The target is the CRISPR system Cms protein Csm2 from Bacteroidales.

Target sequence: MEFKNEWVTTQINSDTVNWASEFGRKLAKNKLDNRGQEIRDSKLTTSQLRKFFGEVKRQQALGFNSTDFILLKPKLAYAVGRTKKADSCLHDFYKVMSLAIDTVKDEKHFKNFIKIFESIVAYHKAAEEAKL

Starting nanobody, numbered sequentially: QVQLQESGGGLVQAGGSLRLSCAASGNSPDLDIMGWYRQAPGKEREFVAAILRYGNTGYADSVKGRFTISRDNAKNTVYLQMNSLKPEDTAVYYCASGNGKYWGQGTQVTVSS

Computed backbone of the complex, before any changes:
Amino acid sequence: MEFKNEWVTTQINSDTVNWASEFGRKLAKNKLDNRGQEIRDSKLTTSQLRKFFGEVKRQQALGFNSTDFILLKPKLAYAVGRTKKADSCLHDFYKVMSLAIDTVKDEKHFKNFIKIFESIVAYHKAAEEAKL
Amino acid sequence: QVQLQESGGGLVQAGGSLRLSCAASGNSPDLDIMGWYRQAPGKEREFVAAILRYGNTGYADSVKGRFTISRDNAKNTVYLQMNSLKPEDTAVYYCASGNGKYWGQGTQVTVSS
């Protein structure tokens, strides 16, 4: 199931939560190579995720500002540019979040974006803990 | 104990498509990774594609862009959509889980020119 812009523009639903569960858990696992083996250090780390989430929570506390919000994209691009792995889950996260960020035009969209992102974070953390 | 059952093999002309299915019985951490391997006559078994429970995939270079692996966790079933088939894709296709711990019986795919 793919990310749907309508979850941001209109409302989230049970499909949104199911998608976020799958996506968050996927980001917590290493990618597979051309022999079906894990590519070391290709998963999205909790540190990478917390950095971006912290900025979103800061903006939530201050209220939606479209200029500040759109600047999340270059922050993500900078993080992607520092990664040494082309096959990193950070790239998958960037692609989805870029689409979601572009969709947010007002406070209502911003509130929906936050709910989606919080769900991704929750399921990513759940997958990290289950692996232990 | 895990049991794997393949289906969907057959005869197809070059350029055609087939969809293989692999139904798994049981519920085990060994189902966290499932995949497809193939063996042509006189050759060793080779990796085709693998998928993790939540959708991370890997493909052999020879099939990348032509084959798509997917899974339905509710049905414990893994699929291999094979497009743009070539005569060199002719082989017995085996479903595997647990990094080769469990194997199905295999399904024949024959691609004619």

All structures and outcomes here were computed, not measured.

The first round made the swap Y54G in the binder's CDR2, where tyrosine packed against target R25 and K26. Against the starting design, Y54G likely lost heavily on binding. No reliable pose emerged, suggesting that this design depended on the ring lying against those long side chains.

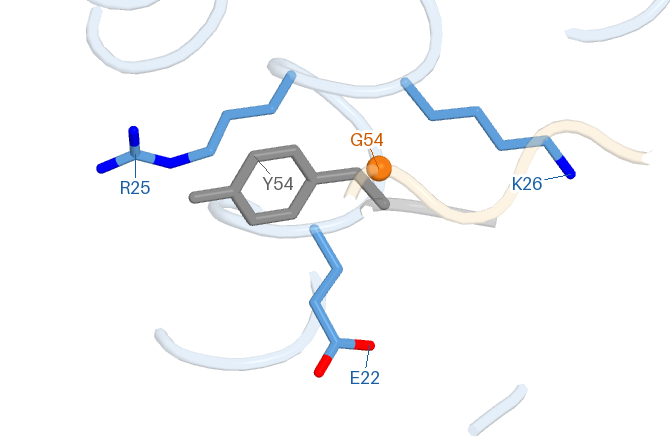
Y54G laid onto the earlier pose near target E22, R25 and K26, with the old side chain gray, the new one orange and target residues blue. Only one of the repeated predictions is pictured each time, with dashes for its possible hydrogen bonds; only those that persist from model to model count as bonds in the text.

Next came D32E in CDR1, where the aspartate had no consistent target contact. The swap improved predicted affinity and was carried forward. Glutamate just reached target K29, and binder Y54 gained packing against target E22. The extra methylene probably brought the negative charge nearer the lysine.

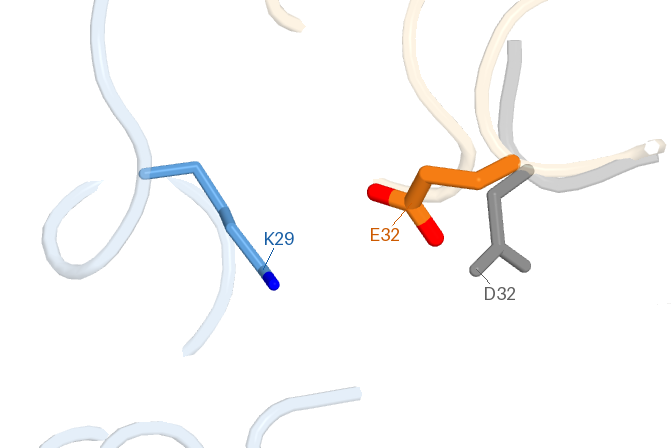
D32E beside target K29.

Y54G was then tried on the new running best, whose tyrosine lay against target E22, R25 and K26. The computed binding verdict was strongly unfavorable. The model found no dependable pose, so E32 apparently could not make up for the missing ring.

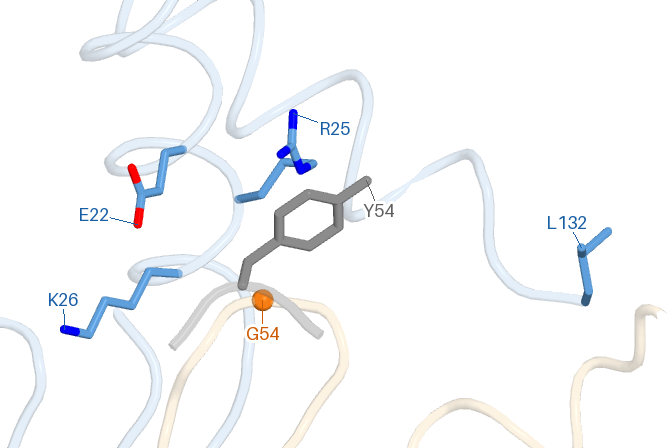
Y54G near target E22, R25, K26 and L132.

Round four paired N56K with G58F in CDR2. Binder N56 hydrogen-bonded to the backbone of target K26, K29 and N30, while G58 grazed target L32 and D33. Against the running best, the pair likely lost by a wide margin. The pose became uncertain, and either the loss of the amide or the added bulk could have been responsible.

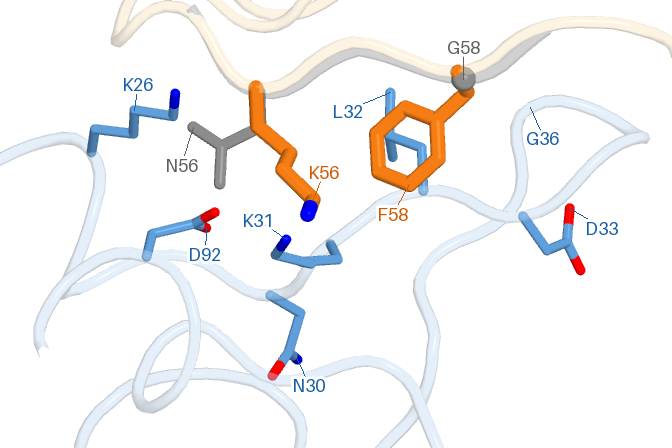
N56K and G58F laid onto the earlier pose near target K26, N30, K31, L32 and D33.

G58F was next made alone, replacing the glycine beside target L32 and D33. It severely compromised predicted affinity. No convincing pose remained, perhaps because the target loop passed too close to admit a ring.

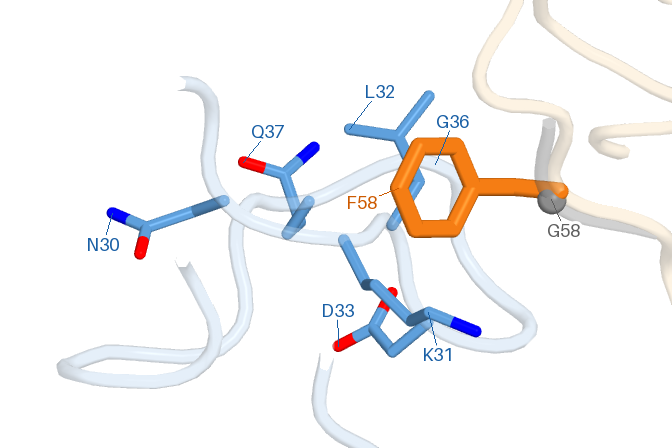
G58F laid onto the earlier pose near target L32, D33 and G36.

N56F replaced the asparagine bonded to the backbone of target K26, K29 and N30. The modelled verdict on binding was very unfavorable. The binder had no credible placement, plausibly because phenylalanine is larger and cannot supply those hydrogen bonds.

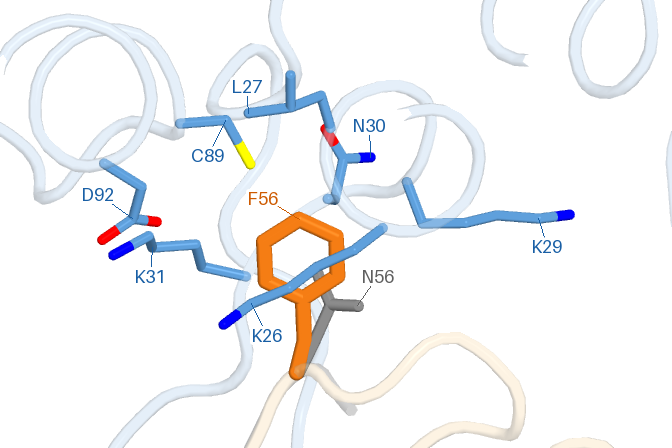
N56F laid onto the earlier pose near target K26, K29 and N30.

Round seven combined Y54F and N56G, altering both the ring against target E22, R25 and K26 and the backbone-binding asparagine. The pair likely fell far behind the running best on binding. F54 packed only against target R25, and G56 merely brushed target K26 and L32. The lost hydrogen bonds offered a likely explanation, although neither swap was isolated.

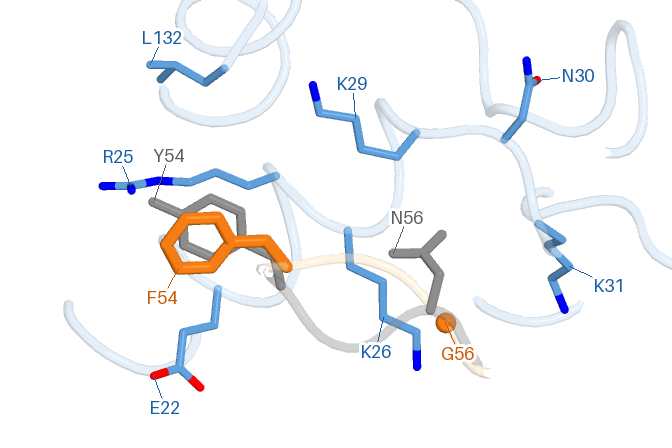
Y54F and N56G near target E22, R25, K26, K29 and N30.

Y54D and N56L then changed the same packing ring and hydrogen-bonding amide. Predicted affinity dropped sharply. No pose could be trusted. Leucine resembles asparagine in size but lacks its polarity, and aspartate offers little packing surface, so both may have contributed.

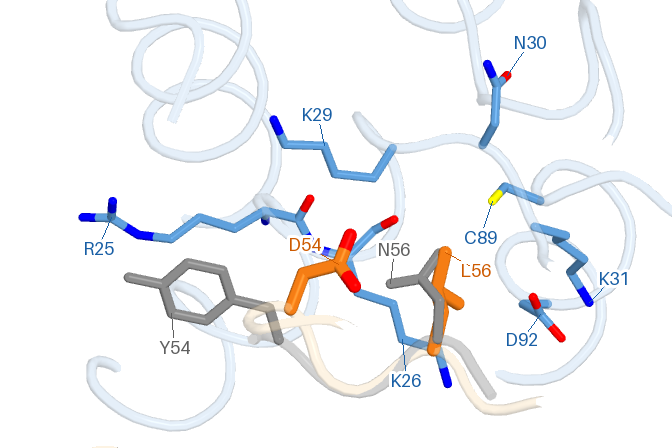
N56L and Y54D laid onto the earlier pose near target R25, K26, K29 and N30.

Round nine joined Y54M with Y59R in CDR2. Binder Y54 rested on target E22, R25 and K26, and Y59 lightly touched target D33 and N34. The computed verdict was strongly against the pair. Without a reliable pose, the contacts could not show which swap mattered.

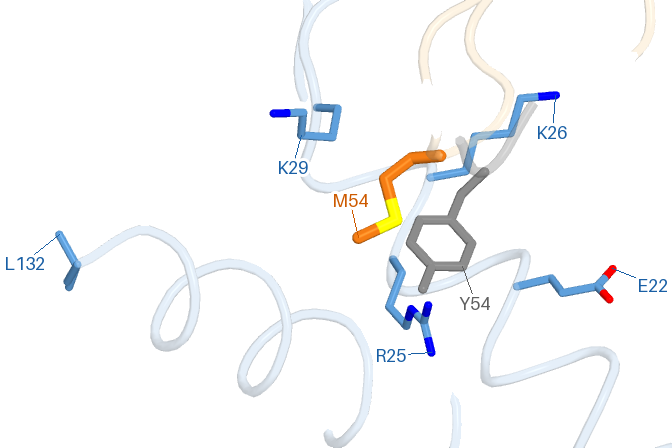
Y54M near target E22, R25, K26 and K29.

G55P changed a CDR2 glycine that grazed target K26. Against the running best, it likely lost a great deal of binding. Proline made no lasting contact, and binder Y54 lost its packing against target E22. Proline's restricted backbone may have bent the loop out of position.

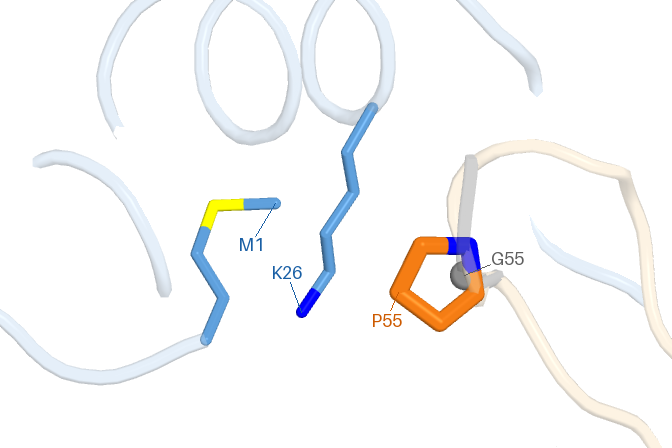
G55P near target M1 and K26.

Round eleven brought together L52N and G55D in CDR2. Binder L52 packed against target L32, and G55 skimmed target K26. The pair improved predicted affinity and became part of the running best.

N52 lightly touched target K29, N30 and L32, while D55 still only skimmed K26. Binder I33 gained packing against target E38, and binder Y54 shifted from target E22 to K29 and A127. Binder N56 lost its bonds to target K29 and N30. An added negative charge may have suited this basic surface, but neither swap could be credited alone.

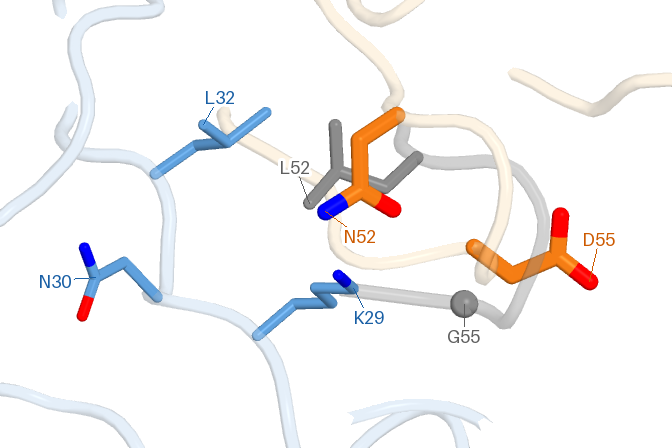
L52N and G55D near target K29, N30 and L32.

G58W followed, at the glycine still bordering target L32 and D33. The predicted binding verdict was heavily unfavorable. No dependable pose was found, consistent with too little room for tryptophan.

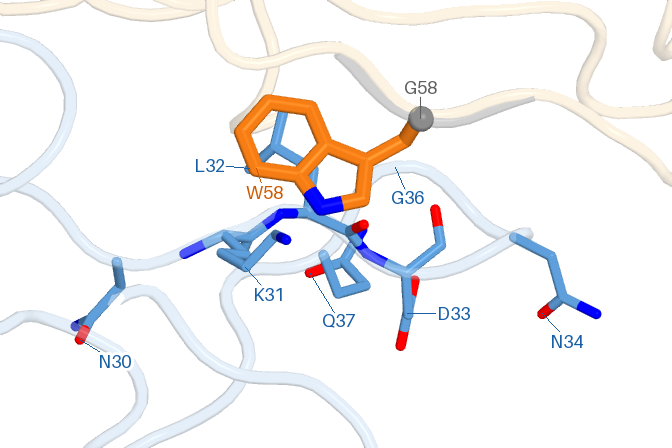
G58W laid onto the earlier pose near target L32, D33 and N34.

G58L put an aliphatic side chain at the same spot beside target L32 and D33. It likely lost badly to the running best on binding. The pose was again uncertain, suggesting that the difficulty was bulk in general rather than aromatic rings.

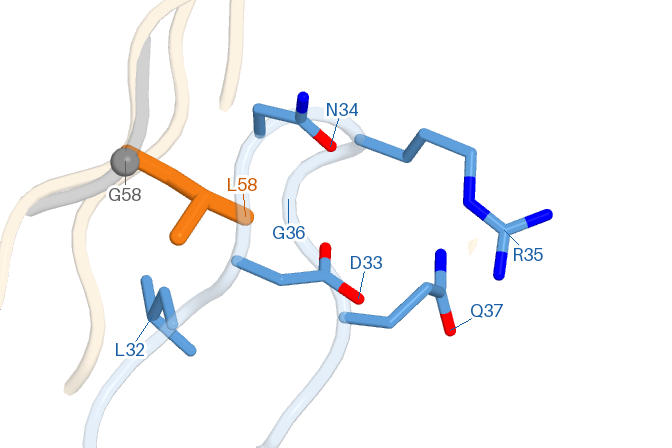
G58L laid onto the earlier pose near target L32, D33 and G36.

Round fourteen returned to Y54G. The tyrosine now packed against target R25, K29 and A127 and hydrogen-bonded to the backbone of target L132. This time the swap improved predicted affinity, and it was kept.

G54 formed a backbone-to-backbone hydrogen bond with target K26. Binder E32 gained packing and a salt bridge with target K29, and binder N52 bonded to the backbone of target N30, although framework D61 lost its hydrogen bond to target N34. With N52 and D55 present, removing the ring apparently let the loop settle into polar contacts. The same swap had failed twice without them, showing how much a residue's value can depend on its neighbors.

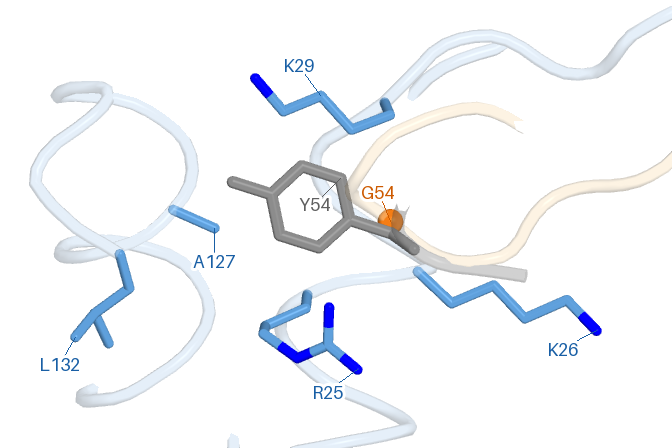
Y54G near target R25, K26, K29, A127 and L132.

G54T and G58F next replaced the glycine bonded to target K26 and the one grazing target L32 and D33. The computed verdict was strongly unfavorable. No convincing pose emerged. G58F had already failed alone, so the effect of threonine remained unknown.

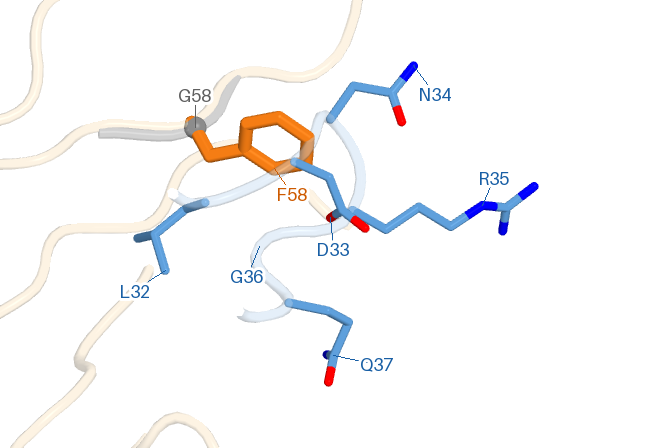
G58F laid onto the earlier pose near target L32, D33, N34 and R35.

G54E changed only the glycine whose backbone bonded to target K26. Against the running best, it likely lost on binding. Glutamate packed against target R25 and K29, and binder D61 regained its bond to target N34. However, the backbone bond to K26 disappeared, as did binder E32's contacts with target K29 and binder N52's bond to target N30. Like tyrosine in this setting, glutamate seemed to obstruct the closer polar fit.

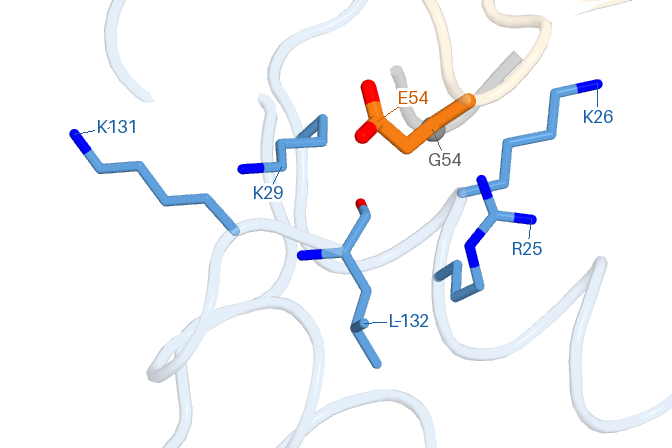
G54E near target R25, K26 and K29.

N52T replaced the asparagine bonded to the backbone of target N30. It greatly compromised predicted affinity. Threonine packed against target L32 without making that bond, and binder N56 lost its packing against target K26. The shorter, branched side chain probably could not reach the backbone as the amide had.

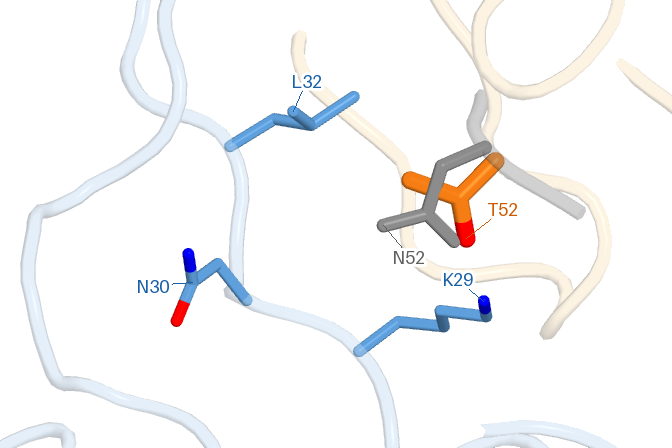
N52T near target K29, N30 and L32.

The best design overall came from round fourteen and carried D32E, L52N, Y54G and G55D. Its modelled interface was confident, and its predicted binding was far better than that of the start.

Final sequence: QVQLQESGGGLVQAGGSLRLSCAASGNSPDLEIMGWYRQAPGKEREFVAAINRGDNTGYADSVKGRFTISRDNAKNTVYLQMNSLKPEDTAVYYCASGNGKYWGQGTQVTVSS

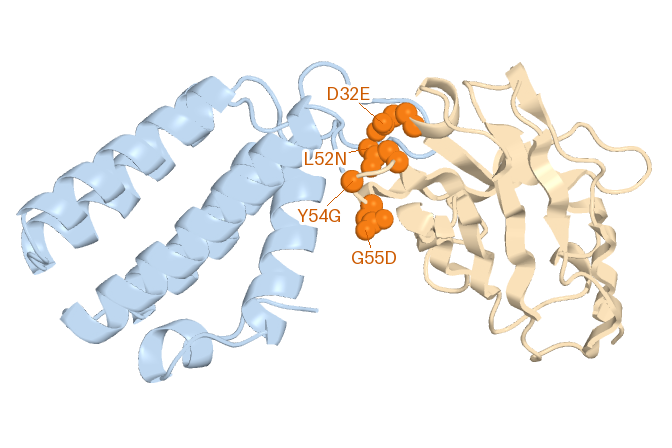
The final complex, with the target pale blue, the binder pale orange and side chains that differ from the start as orange spheres.

The predictions favored a binder that met the target's basic helix and adjoining loop with acidic side chains and backbone-directed hydrogen bonds. In the final model, binder E32 and D55 formed salt bridges with target K29 and R25, respectively. Binder N52 bonded to the backbone of target N30, and binder N56 again bonded to that of target K26, K29 and N30, making asparagine the preferred residue at both positions. Binder R53 and G54 added hydrogen bonds involving backbone atoms to target R25 and K26. Nonpolar packing came from binder I33 against target L32 and E38, and from framework F47 against target N34, R35 and G36, although neither binder residue was varied.

At binder position 54, the predictions favored tyrosine before N52 and D55 were installed and glycine afterward. They argued against bulk at binder position 58, proline at 55, threonine at 52 and giving up the asparagine at 56.